# Nanobody substitutions against a Pedobacter YdhG-like protein

A tyrosine on a helix stands out in this site on the YdhG-like domain-containing protein from Pedobacter: the starting nanobody both packs against it and hydrogen bonds to it. All structures and binding effects described here come from calculation, and none has been measured.

Target sequence: MKTDFVEIFQTIRAGLQPYTANGFTALVNSETNYELWSERKVSFEGRKEAPMYFTSVKILKGYVGFYLMSLYIEPELKAMLHPDLLKLLKGKSCFNIKRMDDTLMAQIDEALAVTFTFYKQKGWV

Starting nanobody: EVQLVESGGGLVQPGGSLTLSCAASGFTDPIDEMAWYRQAPGKKRELVAGIDIGDFANYADSVKGRFTISRDNAKNSVYLQMNSLRAEDTAVYYCAAETSSSDSSGEFDYWGQGTLVTVSS

That tyrosine is target Tyr72. Numbering runs sequentially along each chain, without an antibody scheme, and residues belong to the nanobody unless marked as the target's. Each design is compared with the parent sequence, the best one up to that point.

## Ile53 to Phe

Ile53 to Phe, in CDR2, is predicted to be very helpful. Isoleucine only grazes target Tyr53 and Lys58, whereas phenylalanine packs against that tyrosine, probably because a broad ring reaches it better. Elsewhere, Asp29 gains packing and a hydrogen bond with target Tyr63, and Asp32 loses its hydrogen bond to target Tyr67. This design becomes the parent sequence.

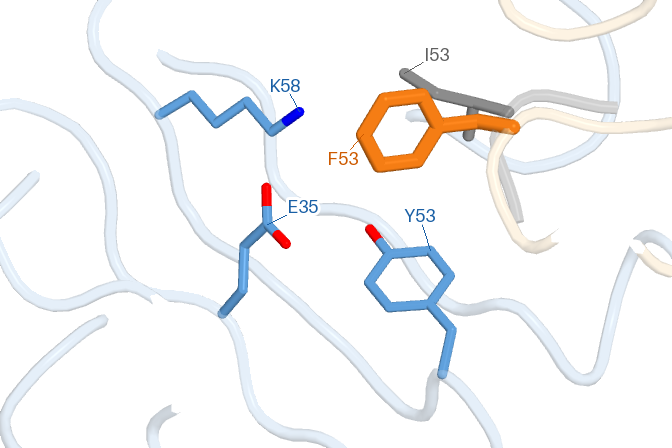
Ile53 to Phe, with the old side chain in gray, the new one in orange and target Glu35, Tyr53 and Lys58 in blue. Only one of the repeated predictions is pictured each time, with dashes for its possible hydrogen bonds; the text goes by what most predictions agree on, which may be fewer bonds.

## Ser100 to Val and Phe108 to Tyr

The calculation strongly disfavors Ser100 to Val with Phe108 to Tyr, both in CDR3. Ser100 lies against target Tyr67 and Cys94, hydrogen bonding to that tyrosine and, through the backbone, to target Asn96. Phe108 merely brushes target Lys92. The design has no reliable binding pose. The closely engaged serine is the likelier source of trouble, though the two changes are not separated.

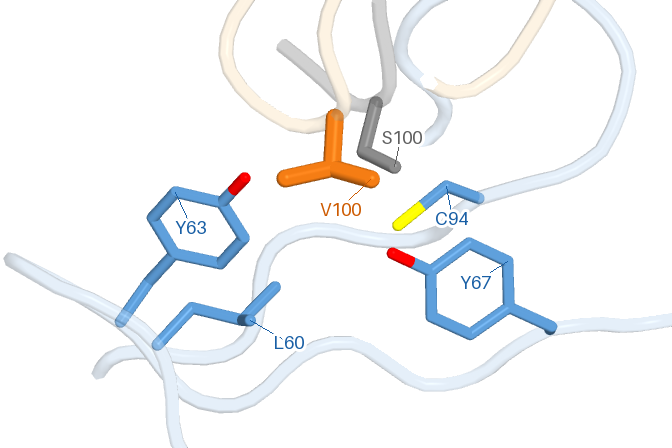
Ser100 to Val beside target Leu60, Tyr63, Tyr67 and Cys94.

## Asp29 to Phe and Ser101 to Asp

Asp29 to Phe in CDR1 and Ser101 to Asp in CDR3 are together expected to hurt badly. Both original residues rest on target Tyr63. Phenylalanine cannot reproduce the hydrogen bonding of an aspartate side chain, and position 101 acquires a charge. Either could explain why the nanobody is no longer placed with confidence.

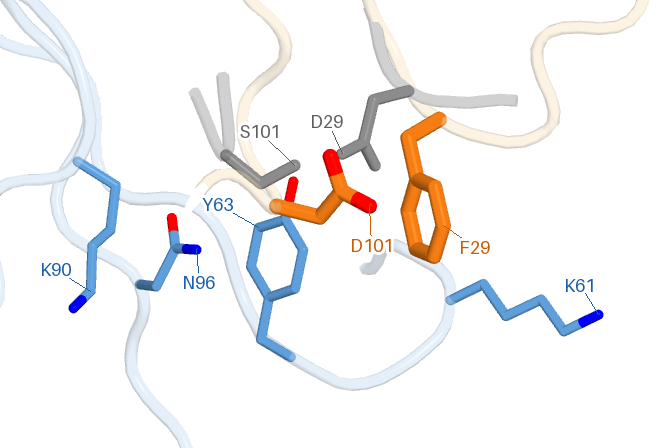
Asp29 to Phe and Ser101 to Asp near target Lys61, Tyr63, Lys90 and Asn96.

## Thr99 to Met and Ser104 to Tyr

Combining Thr99 to Met with Ser104 to Tyr is predicted to be very harmful. In the parent's CDR3, Thr99 skims target Gly91 and Ser104 leans on target Lys90. Larger side chains may crowd this target loop, but there is no dependable model of the new complex to check.

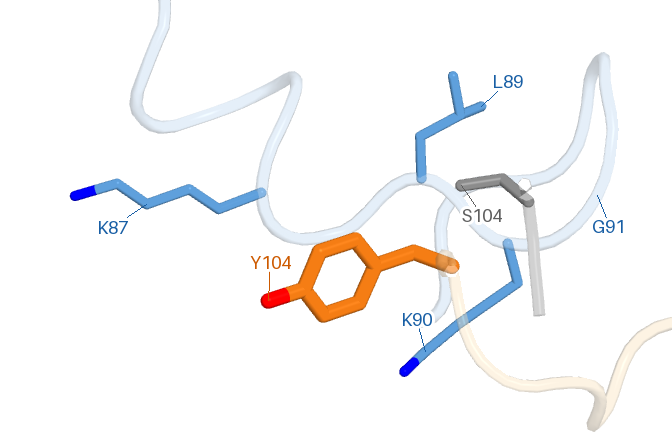
Ser104 to Tyr beside target Lys87, Leu89, Lys90 and Gly91.

## Ser101 to Gly

Ser101 to Gly is expected to hurt. Serine's packing against target Tyr63 gives way to a backbone hydrogen bond, and Asp29 also stops packing on that ring. The new bond apparently does not repay the lost contact, and glycine may loosen CDR3.

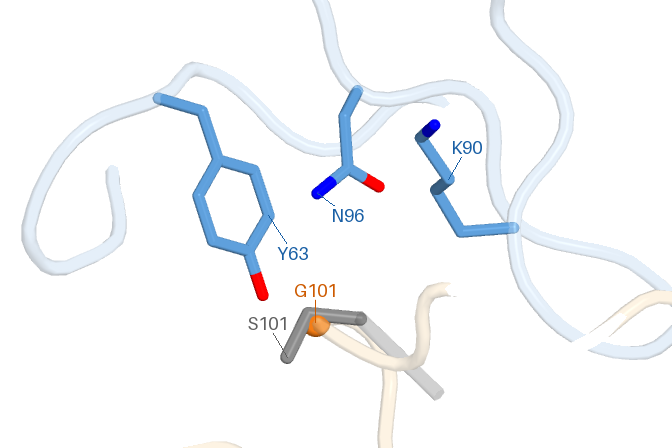
Ser101 to Gly near target Tyr63, Lys90 and Asn96.

## Pro30 to Ser and Ser102 to Leu

Pro30 to Ser with Ser102 to Leu is heavily disfavored by the calculation. Pro30 in CDR1 sits against target Leu60, while Ser102 in CDR3 shares a backbone-to-backbone hydrogen bond with target Gly91. No convincing pose emerges for the pair. Losing proline's rigidity and nonpolar contact could be responsible, as could leucine's bulk.

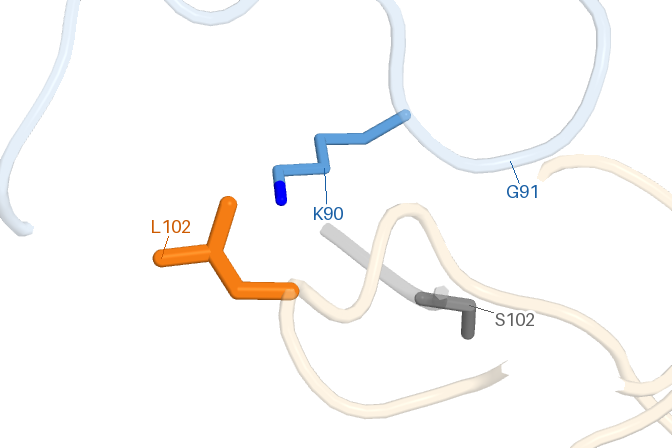
Ser102 to Leu, laid onto the parent's pose, beside target Lys90 and Gly91.

## Tyr59 to Gln

Tyr59 to Gln, in CDR2, is predicted to be harmful. Tyrosine makes only glancing contact with target Glu45 and Gly46, and glutamine still brushes the glutamate. So small a difference does not explain the result.

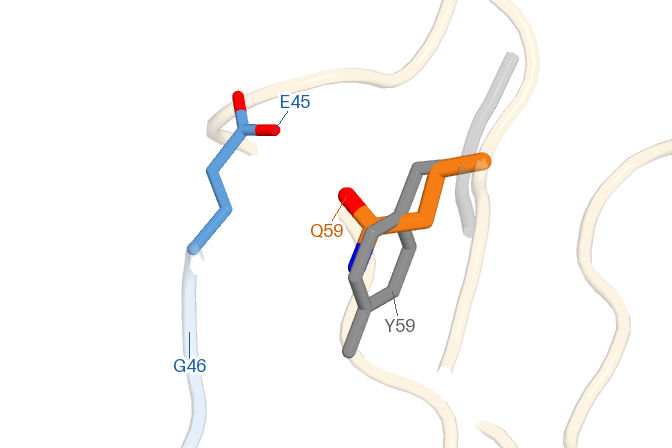
Tyr59 to Gln near target Glu45 and Gly46.

## Asp29 to Tyr

On its own, Asp29 to Tyr is expected to hurt severely. Aspartate packs and hydrogen bonds with target Tyr63, while the tyrosine design cannot be placed reliably. Together with the earlier design containing Phe29, this suggests that a large ring is a poor replacement for the short acidic side chain.

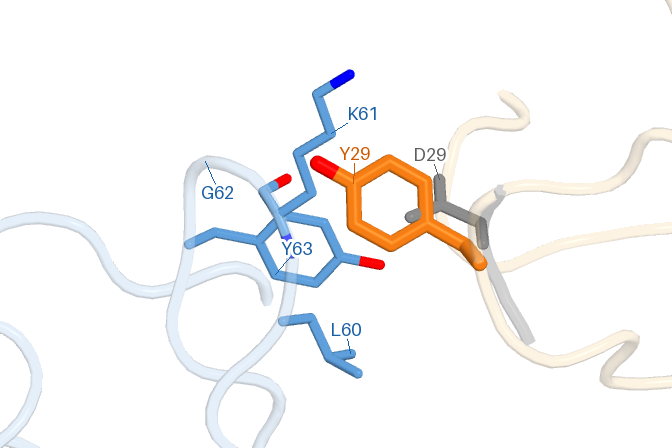
Asp29 to Tyr, laid onto the parent's pose, beside target Leu60, Lys61, Gly62 and Tyr63.

## Thr28 to Glu and Phe56 to Trp

The calculation favors Thr28 to Glu in CDR1 together with Phe56 to Trp in CDR2. Threonine has no lasting contact, whereas the longer, charged glutamate forms a salt bridge with target Lys61. Tryptophan keeps phenylalanine's contacts with target Phe44, Met69, Tyr72 and Ile73 and extends to target Met52 and Trp124, covering more of this hydrophobic patch. Either change may supply the gain, and both enter the parent sequence.

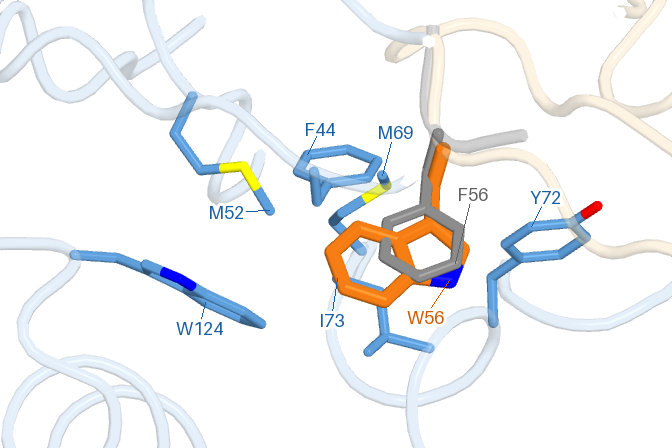
Phe56 to Trp among target Phe44, Met52, Met69, Tyr72, Ile73 and Trp124.

## Ser101 to Gly alongside Glu28 and Trp56

In the updated parent, Ser101 to Gly is again predicted to be harmful. Glycine hardly reaches target Tyr63 and Asn96, and Asp29 once more loses its packing on that tyrosine. Glu98 also drops a hydrogen bond to the backbone of target Lys92. New contact between Phe53 and target Glu35 seems not to compensate.

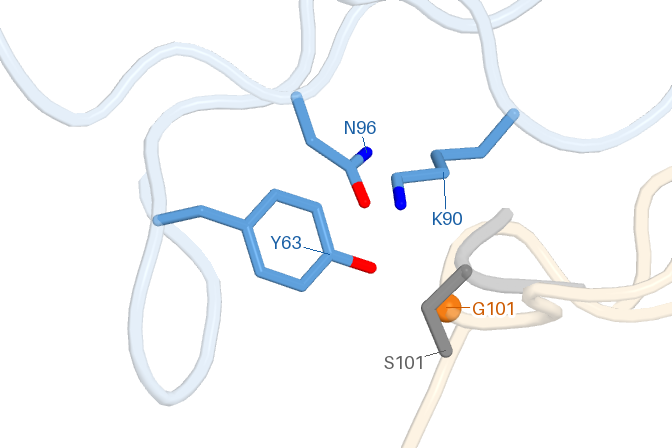
Ser101 to Gly with target Tyr63, Lys90 and Asn96.

## Asp52 to Ala

Asp52 to Ala, in CDR2, is expected to help. Both side chains touch target Met69 and Tyr72, so the likely benefit is removing a charge from largely nonpolar surroundings, where shedding its water is costly. Phe53 also picks up contact with target Glu35. Ala52 is carried forward.

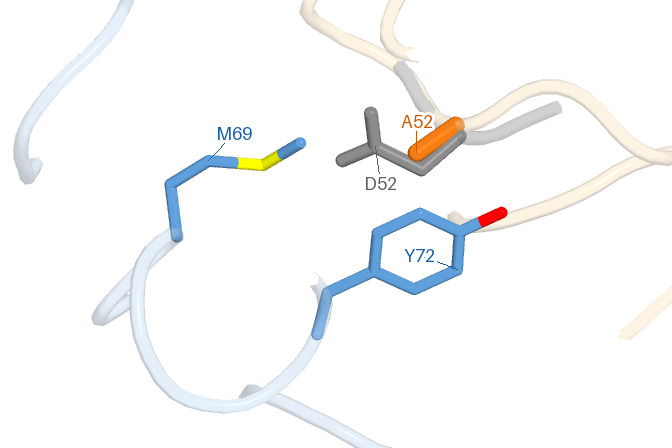
Asp52 to Ala against target Met69 and Tyr72.

## Ser100 to Asp and Ser102 to Thr

Ser100 to Asp with Ser102 to Thr is strongly disfavored by the calculation. Aspartate retains the contacts with target Tyr67 and Cys94 but loses the backbone bond to target Asn96, while threonine preserves the bond to target Gly91. Asp32 gains hydrogen bonds to target Lys92 and Ser93, yet neither Asp29 nor Ser101 still packs against target Tyr63. Those losses, perhaps with partial burial of the new charge, may outweigh the added bonds.

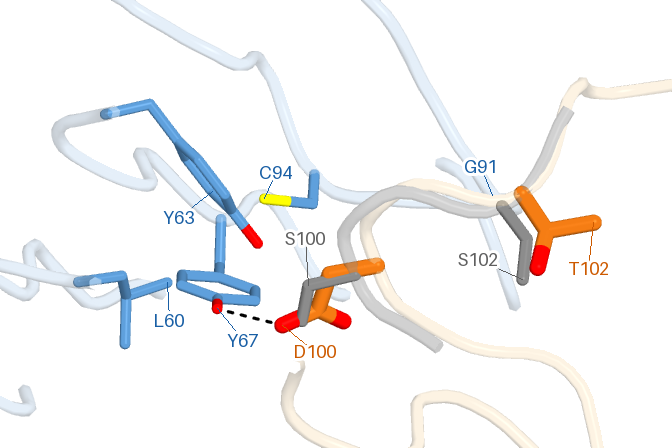
Ser100 to Asp and Ser102 to Thr near target Tyr63, Tyr67, Gly91 and Cys94.

## Glu33 to Trp and Phe53 to Tyr

Together, Glu33 to Trp in CDR1 and Phe53 to Tyr are predicted to be harmful. Tryptophan touches target Tyr72 and Lys92 but lacks glutamate's hydrogen bond to the first and salt bridge to the second. The new tyrosine hydrogen bonds to target Glu35 while losing contact with target Trp37, and Glu98 loses its bond to the target Lys92 backbone. The missing polar interactions are a plausible cause, but neither substitution is isolated.

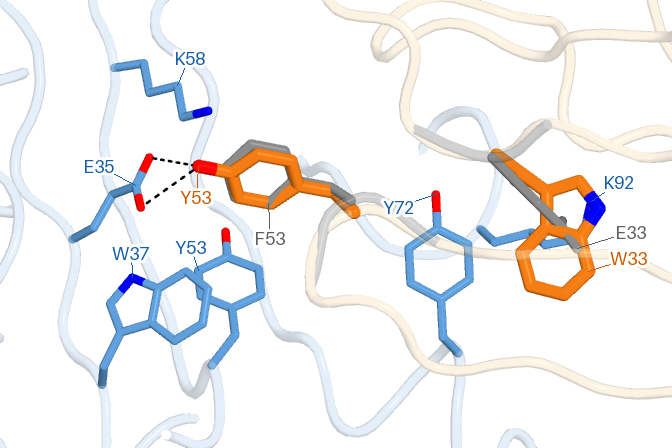
Glu33 to Trp and Phe53 to Tyr with target Glu35, Trp37, Tyr53, Tyr72 and Lys92.

## Ser100 to Ile

Ser100 to Ile is expected to hurt greatly. Isoleucine adds packing against target Leu60 and Tyr63 but loses the hydrogen bonds to target Tyr67 and Asn96, although Asp32 now bonds to target Tyr67. Asp29 stops packing on target Tyr63, and Glu98 loses its packing on target Gly91 and its bond to the target Lys92 backbone. Like valine, isoleucine branches next to the backbone, which may distort the loop's fit.

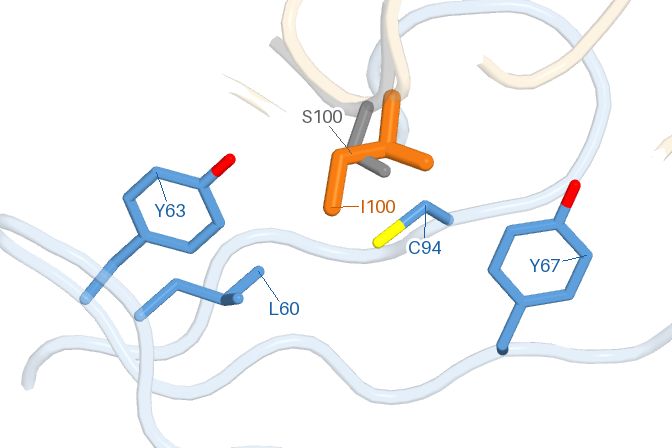
Ser100 to Ile among target Leu60, Tyr63, Tyr67 and Cys94.

## Trp56 to Tyr and Asp103 to Ala

Trp56 to Tyr with Asp103 to Ala is predicted to be harmless but no improvement, so the parent sequence stays. Tyrosine covers the same hydrophobic patch except for target Trp124, and alanine gives up only a faint CDR3 contact with target Gly91. Position 56 appears to accept different aromatic rings.

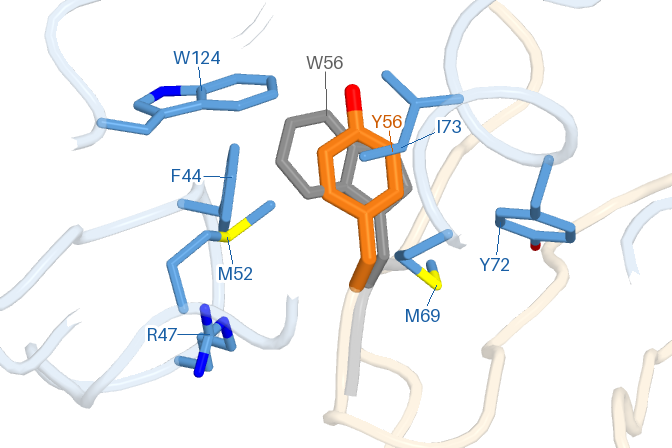
Trp56 to Tyr among target Phe44, Met52, Met69, Tyr72, Ile73 and Trp124.

## Ser100 to Trp

The calculation neither favors nor disfavors Ser100 to Trp, and serine is retained. Tryptophan spreads over target Lys58, Leu60, Gly65, Tyr67 and Cys94 and keeps the backbone bond to target Asn96, while Asp32 takes over the hydrogen bond to target Tyr67. Phe53 loses contact with target Glu35, and Glu98 its bond to the target Lys92 backbone. Size alone is thus no obstacle here. The bond to target Asn96, missing with both aspartate and isoleucine, may matter more.

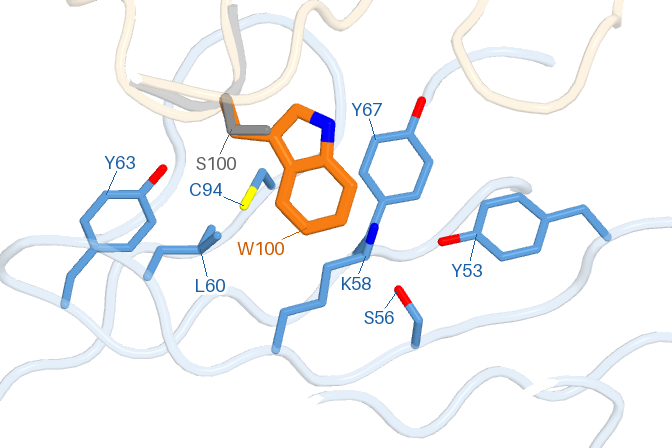
Ser100 to Trp near target Lys58, Leu60, Tyr63, Tyr67 and Cys94.

## Glu28 to Tyr and Asn58 to Leu

Glu28 to Tyr plus Asn58 to Leu is expected to hurt substantially. Tyrosine forfeits the salt bridge to target Lys61 and finds no stable partner. In CDR2, leucine replaces asparagine's hydrogen bond to target Tyr72 with simple packing, and Ala52 loses contact with target Met69. Either lost polar interaction could contribute.

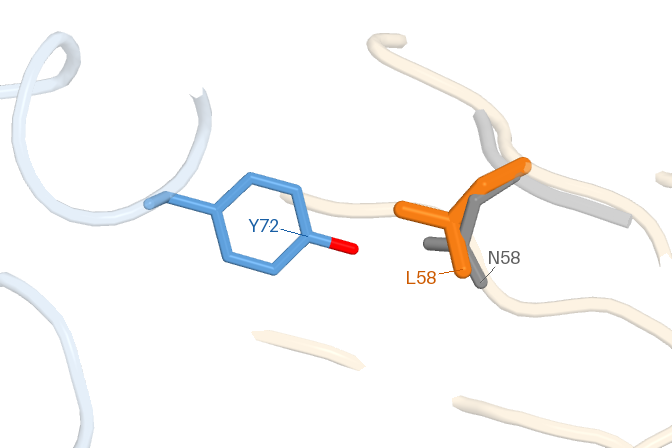
Asn58 to Leu beside target Tyr72.

## The resulting nanobody and what the target wants

The best design carries Thr28 to Glu, Asp52 to Ala, Ile53 to Phe and Phe56 to Trp. The calculation favors it strongly over the start and models its interface with confidence.

Final sequence: EVQLVESGGGLVQPGGSLTLSCAASGFEDPIDEMAWYRQAPGKKRELVAGIAFGDWANYADSVKGRFTISRDNAKNSVYLQMNSLRAEDTAVYYCAAETSSSDSSGEFDYWGQGTLVTVSS

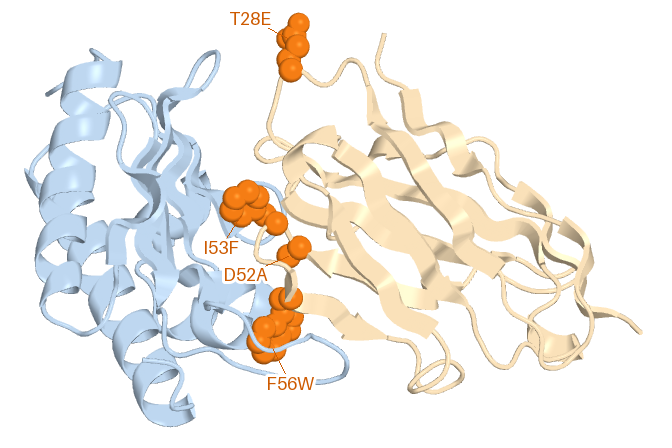
The final complex, with the target in pale blue, the nanobody in pale orange and side chains that differ from the start as orange spheres.

In CDR2, the predictions favor phenylalanine at 53 against target Trp37 and Tyr53, an aromatic ring at 56 on the hydrophobic patch around target Met69, and a small, uncharged residue at 52. Around these they favor keeping polar partners: Glu33 and Asn58 for target Tyr72, Glu33 and Glu98 for target Lys92, and Glu28 for target Lys61. Support for those pairings and for position 56 comes from contacts and combined substitutions only.

The predictions also favor keeping Asp29 and Ser101 against target Tyr63, and a residue at 100 that preserves the backbone bond to target Asn96, as serine and tryptophan do. They argue against aromatic rings at 29, glutamine at 59, glycine at 101, and isoleucine or, less certainly, valine and aspartate at 100.